Target: sporulation-specific cell division protein SsgB, from Streptomycetaceae: MPGRHPMHDQGPAGGADSTALPLEAQLFVGEGQFIDLPVRFAYRREAPFAVLLEFPGPNEGAGAWEFSRDLLWEGLHEPAGLGDVRIWPPCHCRGRRQLRIMLVGNEGTALLDLPAKPLRDWLRDRSFALVPRGTESGLIDWDAELGRLVGDR

Starting antibody Fv (heavy chain HC, light chain LC, each numbered sequentially along the chain shown): VH: QVQLVQSGPEVKKPGASVKVSCKASGYTFTDYTISWVRQAPGQGLEWLGWINPNSGETNYAQKFQGRVTMTTDTSTSTASMELRSLRSDDTAVYYCARQWQVIIGEDLPTDDGPLDPWGQGTLVTVSS VL: DIQMTQSPVSLSASVGDRVTITCRASQSIDIFVNWYQQKPGRAPKLLIYYNSNLQTGGPSRFSGRGSETEFSLTISSLQPEDFATYYCQQVYSSPTTFGQGTKLEIK

Structure prediction before any mutation:
Amino acid sequence: MPGRHPMHDQGPAGGADSTALPLEAQLFVGEGQFIDLPVRFAYRREAPFAVLLEFPGPNEGAGAWEFSRDLLWEGLHEPAGLGDVRIWPPCHCRGRRQLRIMLVGNEGTALLDLPAKPLRDWLRDRSFALVPRGTESGLIDWDAELGRLVGDR
Amino acid sequence: QVQLVQSGPEVKKPGASVKVSCKASGYTFTDYTISWVRQAPGQGLEWLGWINPNSGETNYAQKFQGRVTMTTDTSTSTASMELRSLRSDDTAVYYCARQWQVIIGEDLPTDDGPLDPWGQGTLVTVSS
Amino acid sequence: DIQMTQSPVSLSASVGDRVTITCRASQSIDIFVNWYQQKPGRAPKLLIYYNSNLQTGGPSRFSGRGSETEFSLTISSLQPEDFATYYCQQVYSSPTTFGQGTKLEIK
């Protein structure tokens, strides 16, 4: 059975399958105002191409937003985004040192400003250490995926 | 299909009032704020205010404060705008439009979003 | 109130041209500008929201750029259906305000 985590990890590797980062975001609420909002980024070996953005506490009903890890990494350096998640890097020209994420729902949005450095460090030091960029497909059971796509059997 | 369908054209004399209605369909009416915008012939767009159908809260542009009343009837999914003490320079097409909402932060005001879709418009002509 | 000033007021262009319409805010509004397209006799239609985000189903030849006080709408290769009046709108603070419009006409 192929493992989704390092078989020889010797540390307190109870977290070897996942990693998470709580952050304080700022949500735009109109009238030129932002409010503080706790969020949580999560990454799991079982879904190696994706990160989760979660809203703990009273905003738990907003759900979890799953999107590309590569999109998040690209968004830390240049504007990036497809469909429901759009990301802009910090911009000194606007005086904004934060990463900006827009979540696009059915005729509604959420605009979040987040600390860029902790998020970049978490991706580089925790998420990429768990599954390096470019190795994600090695964790996919391609026989099962190809069987589903081609319909043989 | 999300749709806003407005009442027909009105002709009024100065000093009268007009009530324009806007019936929504294809979405949950109470989830979205309705804005009203007008356009005088050959002119640009001017915002009159909004109403939140869930709370009944309104916000009127200062220019129309005291002359405009916005209401909703959730049983018919209908927003209405009444403009009183009409003047000839109130001649315009009046639009209702649905405002996007903030999708996080339950119970936060949803004041300032894009407008989509718009009703077809209602021409109100004020002439003596 | 935040004033939105569009330029040019009108513009003549040919099919296939690249055109740019600009909008200046009287104070910083971050990215909180929308663009609407209005054809004669029709309601405005949302084209771009929050500076750079193309509305679902909108043609990819439309793009928005800018920040703070200076914003632009660009059509990369003008098509016959693009001849219309375009409005910017700030949604940073109440009251929301529109630019005076830019009429794009066929040459």
């Amino acid at each position: 059975m192929p493992g989704r985590h390092p078989m020889h990890d010797q540390g307190p590797a109870g977290g070897a399958d996942s990693t998470a980062l709580p952050l304080e975001a700022q949500l735009f609420v109109g009238e030129g105002q932002f409010i503080d909002l706790p969020v949580r980024f999560a990454y799991r070996r079982e879904a190696p191409f994706a990160v989760l953005l979660e809203f703990p506490g009273p905003n738990e009903g907003a759900g979890a937003w799953e999107f590309s890890r590569d999109l998040l990494w690209e968004g830390l350096h240049e504007p990036a985004g497809l469909g429901d998640v759009r990301i802009w890097p910090p911009c000194h020209c606007r005086g904004r040192r934060q990463l900006r994420i827009m979540l696009v729902g059915n005729e509604g949005t959420a605009l979040l400003d987040l600390p860029a450095k902790p998020l970049r460090d978490w991706l580089r030091d925790r998420s990429f250490a768990l599954v390096p960029r470019g190795t994600e497909s090695g964790l996919i059971d391609w026989d099962a995926e190809l069987g589903r796509l081609v319909g043989d059997r | 299909q999300v749709q806003l369908v407005q009442s027909g054209p009105e002709v009024k004399k100065p000093g009268a009032s007009v009530k324009v209605s806007c019936k929504a369909s294809g979405y949950t009416f109470t989830d979205y704020t309705i804005s009203w915008v007008r356009q005088a012939p050959g002119q640009g767009l001017e915002w009159l205010g909004w109403i939140n159908p869930n709370s009944g809260e309104t916000n009127y542009a200062q220019k129309f404060q005291g002359r405009v009343t916005m209401t909703t009837d959730t049983s018919t999914s209908t927003a209405s705008m009444e403009l009183r003490s009409l003047r000839s320079d109130d001649t315009a097409v009046y639009y209702c439009a649905r405002q996007w909402q903030v999708i996080i932060g339950e119970d936060l005001p949803t004041d300032d979003g894009p407008l989509d879709p718009w009703g077809q418009g209602t021409l109100v002509t004020v002439s003596s | 109130d935040i004033q939105m000033t569009q330029s040019p007021v009108s513009l003549s262009a040919s099919v296939g041209d690249r055109v740019t319409i600009t909008c200046r805010a009287s104070q910083s509004i971050d990215i909180f500008v929308n663009w609407y397209q209005q054809k004669p006799g029709r309601a405005p239609k949302l084209l771009i929201y929050y500076n750079s985000n193309l509305q679902t189903g909108g043609p990819s030849r439309f793009s928005g750029r800018g920040s703070e006080t200076e914003f632009s709408l660009t059509i990369s290769s003008l098509q016959p259906e693009d001849f219309a009046t375009y409005y910017c709108q700030q949604v940073y603070s109440s009251p929301t305000t529109f630019g005076q419009g830019t009429k794009l006409e066929i040459k």

Everything below, the structures as well as the binding outcomes, was computed by a structure prediction model; none of it was measured.

The first variant carried LC F32W/S52N, a CDR-L1 and a CDR-L2 substitution. Its predicted affinity decreases sharply, and the starting design remained the best design so far. LC Phe32 had been packed against the target's Phe28 and Leu111, while LC Ser52 only grazed the target's Trp88. With both changes in place, the model could not settle on a way for the antibody to dock. Tryptophan is also aromatic but larger than phenylalanine, so lack of room around position 32 is a plausible reason. The asparagine came along with it, though, so the blame can't be assigned.

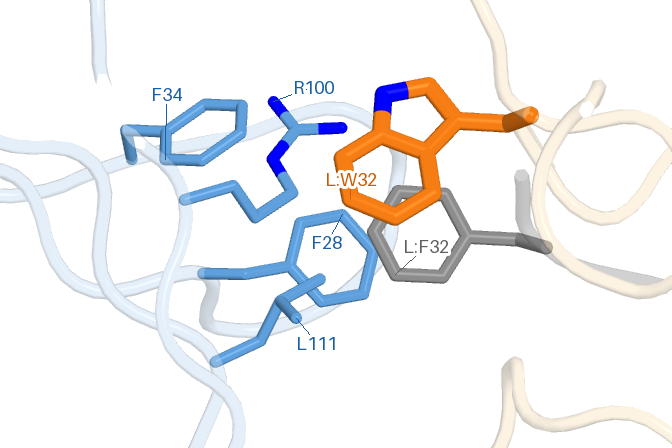
LC F32W beside the target's Phe28, Phe34, Arg100 and Leu111, with the old side chain in gray, the new one in orange and the target's residues in blue. Each close-up shows one of several predicted models, with close polar atoms joined by dashes; only those that persist from model to model count as bonds in the text.

Next came HC L108G/LC S52T, and again the predicted affinity decreases by a large margin, so the design was not carried forward. HC Leu108 sits in CDR-H3, where it rested on the target's Ile35. LC Ser52 was the same marginal CDR-L2 residue as before. No reliable docked arrangement came out for the pair. Glycine has no side chain to put against an apolar residue like isoleucine, which probably hurt. Still, the threonine was never separated from it.

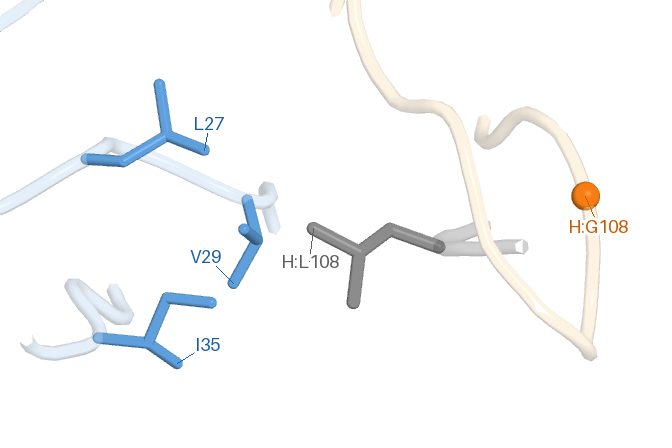
HC L108G, laid onto the earlier design's pose, near the target's Leu27, Val29 and Ile35.

LC Y92R was a single substitution in CDR-L3. For this variant too, predicted affinity decreases greatly, and the best design so far stayed put. LC Tyr92 had lain against the target's Phe28 and Gly32, and its backbone hydrogen-bonded with the backbone of the target's Glu31 and Gly32. With arginine there, the predicted binding mode dissolved. A nearby glutamate might seem to invite a positive charge, but the likely cost was swapping an aromatic ring that sat on Phe28 for a flexible, charged chain.

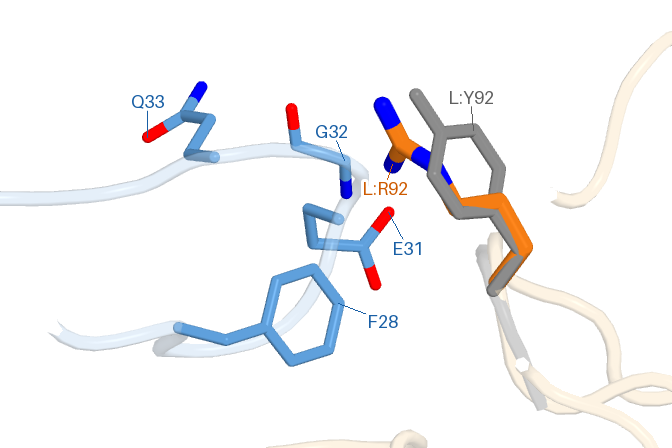
LC Y92R, laid onto the earlier design's pose, near the target's Phe28, Glu31, Gly32 and Gln33.

One residue along CDR-L3, the next variant was LC S93K. Here predicted affinity increases clearly, and the lysine was kept. LC Ser93 had already been in contact with the target's Glu31, and LC Lys93 contacts the same residue. What differs is the charge: a positive side chain now sits by a negative one, which plausibly explains the gain, although no defined salt bridge was modelled. Elsewhere, LC Asn53 lost its packing on the target's Trp88, a loss the design evidently tolerated.

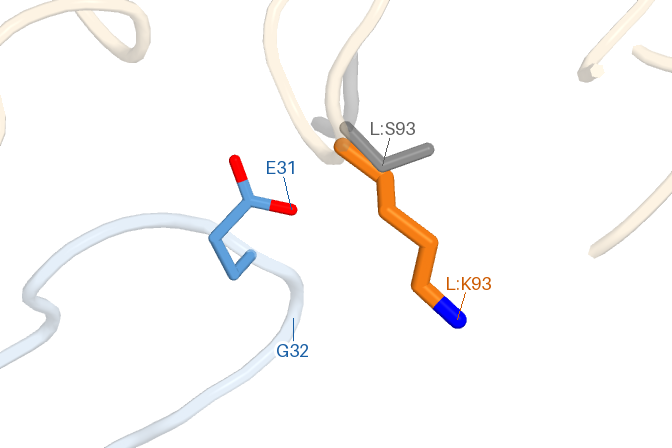
LC S93K beside the target's Glu31 and Gly32.

HC Q101K/D112N changed two CDR-H3 positions on top of that lysine. Predicted affinity increases again, clearly, and both substitutions were carried forward. The backbone of HC Gln101 had hydrogen-bonded with that of the target's Thr109; the backbone of HC Lys101 does so with both Glu107 and Thr109. HC Asp112 touched the target's Phe28 and Gly30, and HC Asn112 keeps those contacts. In the starting design that aspartate had also been close to Glu31, a like charge. Together the two changes make the loop less negative near two target glutamates, which is the simplest explanation, but the variant doesn't show how much each one contributed.

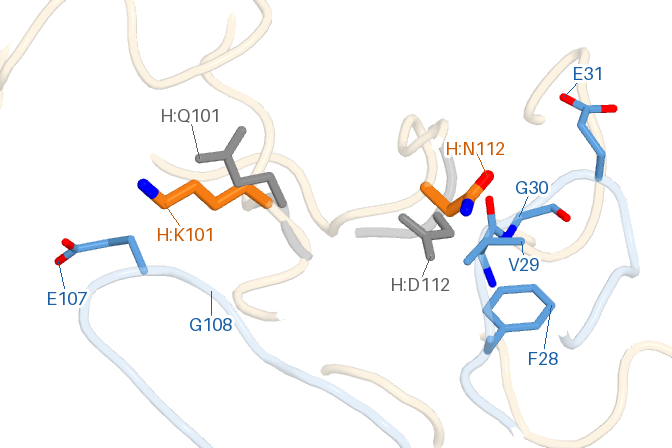
HC D112N and HC Q101K with the target's Phe28, Val29, Gly30, Glu31, Glu107 and Gly108.

The following variant, HC I104W/LC D30W, placed a tryptophan in CDR-H3 and another in CDR-L1. Predicted affinity decreases drastically, and neither was kept. HC Ile104 had been nestled among the target's Leu27, Phe55 and Ala110, while LC Asp30 formed salt bridges with the target's Arg94 and Arg100. Once both were replaced, no dependable pose emerged. A bulkier ring at 104 and a missing negative charge at 30 could each be harmful, and this variant can't say which mattered more.

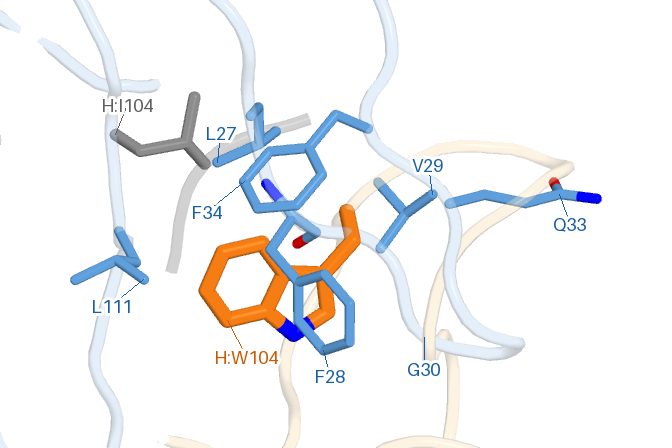
HC I104W, laid onto the earlier design's pose, with the target's Leu27, Phe28, Val29, Gly30, Gln33, Phe34 and Leu111 drawn.

HC R98Y/LC V91W paired a CDR-H3 substitution with one in CDR-L3. Predicted affinity is essentially unchanged, so the best design so far stood. HC Arg98 had been against the target's Glu107, and HC Tyr98 makes no lasting contact with the target. LC Val91 had scarcely reached Phe28, whereas LC Trp91 packs on it. Around them, HC Lys101 moved onto Glu107, but HC Asp31 also came close to that glutamate with the same charge, HC Trp100 let go of it, and HC Asn112 left Phe28 and Gly30. Gains and losses may simply have offset each other.

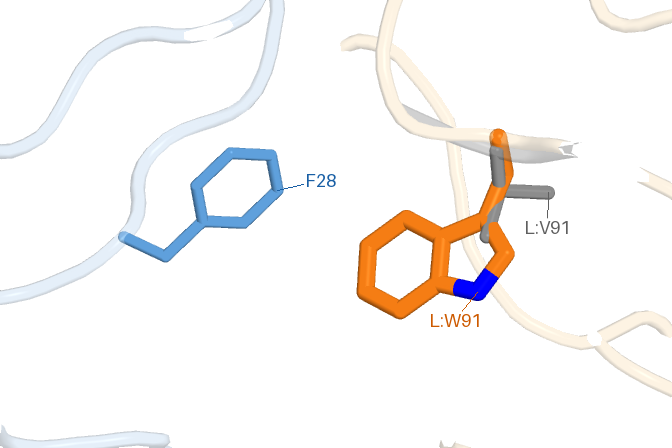
LC V91W beside the target's Phe28.

Another CDR-H3 variant, HC V102Q, came next. Its predicted affinity increases clearly, and the glutamine joined the best design so far. HC Val102 had packed on the target's Leu27. HC Gln102 still does, and its side chain adds a hydrogen bond to the backbone of Phe28. That extra polar contact, gained without giving up the apolar one, is the likely reason. It outweighed the loss of a hydrogen bond between LC Tyr49 and the target's Arg86.

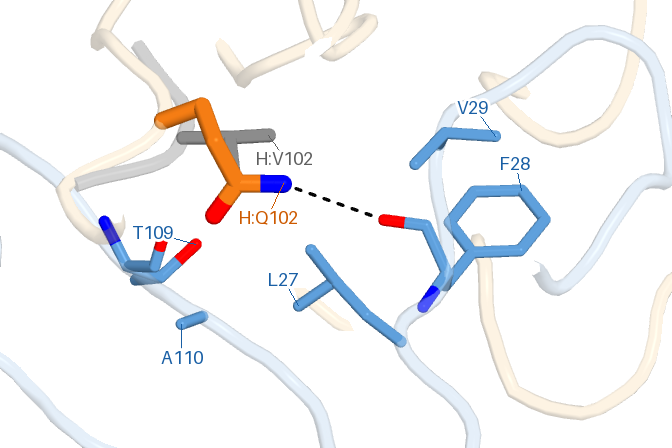
HC V102Q with the target's Leu27, Phe28, Val29, Thr109 and Ala110.

Directly beside it, HC I103E was tried. Predicted affinity decreases severely, and the isoleucine stayed. HC Ile103 was packed among the target's Trp65, Leu103, Gly108, Thr109 and Ala110, with its backbone hydrogen-bonded to that of Thr109. With glutamate, the model no longer gave a trustworthy pose. Burying a negative charge among largely apolar neighbors is costly, which fits the result.

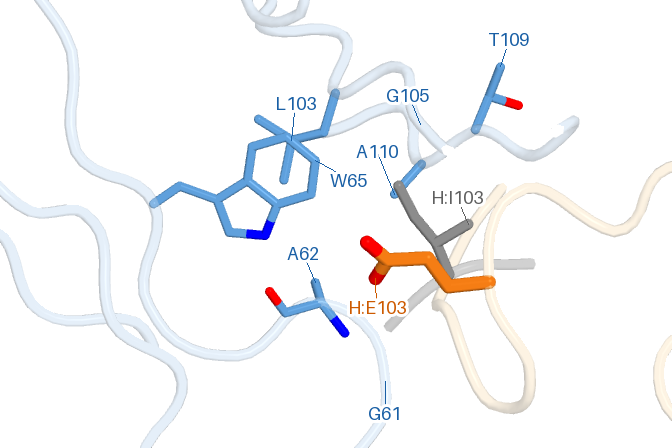
HC I103E, laid onto the earlier design's pose, with the target's Gly61, Ala62, Trp65, Leu103, Gly105, Thr109 and Ala110.

HC T110I, further along CDR-H3, left predicted affinity about where it was, and it was not adopted. HC Thr110 came only marginally near the target's Val29, and HC Ile110 does little more, skimming Val29 and Gly30. A more apolar side chain probably gains little where it has almost nothing to pack against.

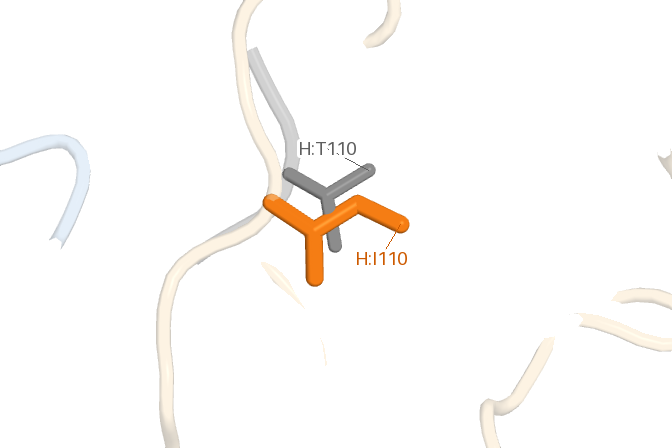
HC T110I, with no target residue close enough to be drawn.

HC E106D/LC I31Y combined a CDR-H3 change with a CDR-L1 change. Predicted affinity decreases, plainly but without the collapse seen in some other variants, and the best design so far was retained. HC residue 106 had no lasting target contact as either glutamate or aspartate. LC Ile31 had only brushed the target's Arg100 and Leu111, and LC Tyr31 packs on both. On contacts alone this should have looked favorable, so they don't explain the drop, and the pair can't be untangled.

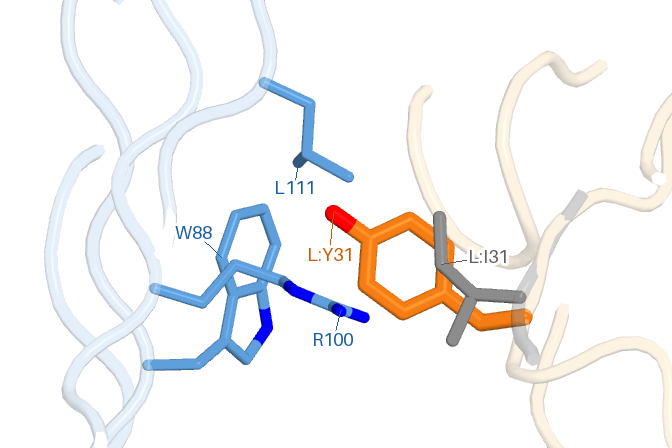
LC I31Y with the target's Trp88, Arg100 and Leu111.

HC I104V returned to a position that had earlier received tryptophan. Predicted affinity holds roughly level, and the isoleucine remained. HC Ile104 was packing on the target's Leu27, Phe55, Leu103 and Ala110. HC Val104 keeps Phe55 and Ala110, picks up Ala62 and drops the two leucines, while neighboring HC Ile103 gains contact with Val104. Valine is slightly smaller but just as apolar, which likely accounts for the small effect.

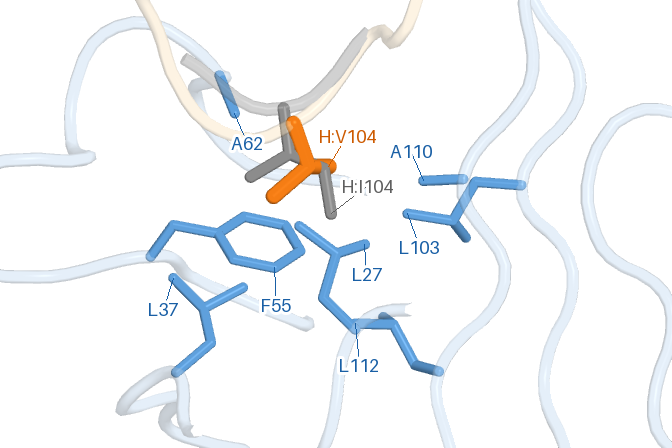
HC I104V with the target's Leu27, Leu37, Phe55, Ala62, Leu103, Ala110 and Leu112.

LC S52E tested CDR-L2 position 52 by itself. Predicted affinity shows no real change, and the serine was kept. LC Ser52 hardly met the target's Trp88, while LC Glu52 both packs on it and hydrogen-bonds to it. The new contacts brought no predicted benefit, and nothing in the model says why.

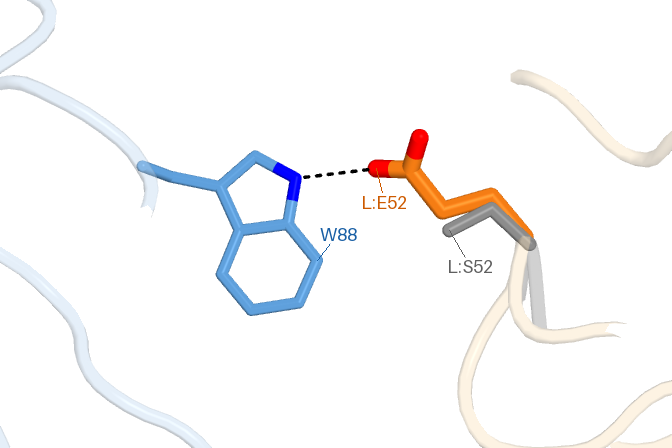
LC S52E beside the target's Trp88.

HC D111F, in CDR-H3, also leaves predicted affinity about the same, and it was not taken up. HC Asp111 had no steady contact with the target. HC Phe111 packs on Gly30, and LC Ser94 gains a hydrogen bond to Glu31. Glycine offers little surface to an aromatic ring, which may be why the added contact counted for so little.

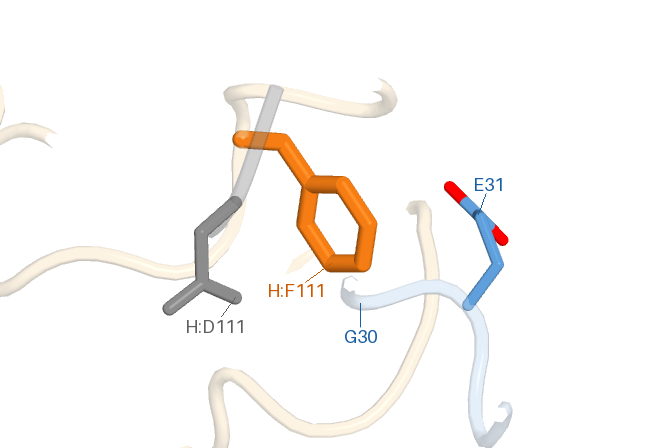
HC D111F, with the old binder laid onto the new pose, near the target's Gly30 and Glu31.

The overall best design is therefore the start plus LC S93K, HC Q101K, HC D112N and HC V102Q, with a predicted affinity far above that of the starting design: VH: QVQLVQSGPEVKKPGASVKVSCKASGYTFTDYTISWVRQAPGQGLEWLGWINPNSGETNYAQKFQGRVTMTTDTSTSTASMELRSLRSDDTAVYYCARQWKQIIGEDLPTDNGPLDPWGQGTLVTVSS VL: DIQMTQSPVSLSASVGDRVTITCRASQSIDIFVNWYQQKPGRAPKLLIYYNSNLQTGGPSRFSGRGSETEFSLTISSLQPEDFATYYCQQVYKSPTTFGQGTKLEIK

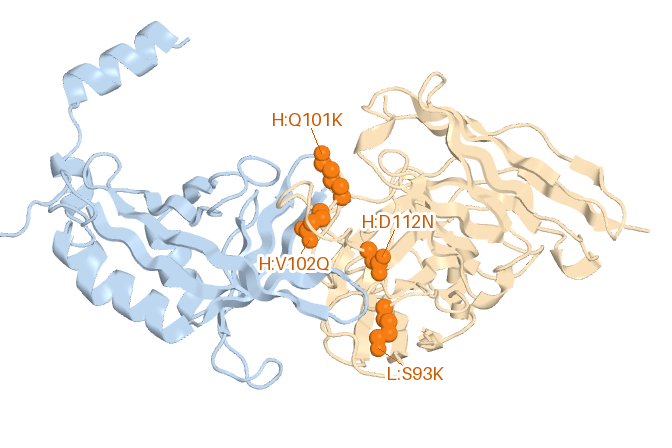
The whole final complex, with the target in pale blue, the binder in pale orange and the side chains that differ from the start as orange spheres.

So what does SsgB want from a binder at this site? The predictions favor an apolar CDR-H3 core. HC Ile103 belongs among Trp65, Leu103 and Ala110, and a negative charge there was ruinous. HC 104 accepts isoleucine or valine; tryptophan failed, though only alongside the loss of LC Asp30. HC Leu108 on Ile35 looks worth keeping, with the caveat that its glycine variant also altered LC Ser52. Next to that core, HC 102 favors a side chain like glutamine, able to pack on Leu27 and hydrogen-bond to the backbone of Phe28.

On the light chain, keep the aromatic LC Tyr92 against Phe28 and Gly32. Leaving LC Phe32 and LC Asp30 alone is the cautious choice, since each was changed only in a pair that failed. Around the target's glutamates, charge is the theme: lysine at LC 93 helped on its own near Glu31, and lysine at HC 101 with asparagine at HC 112 helped as a pair. Avoid adding negative charge there.

Finally, don't count contacts as gains in themselves. New ones at LC 52 and HC 111 left predicted affinity flat, and those at LC 31 came with a drop in a paired variant.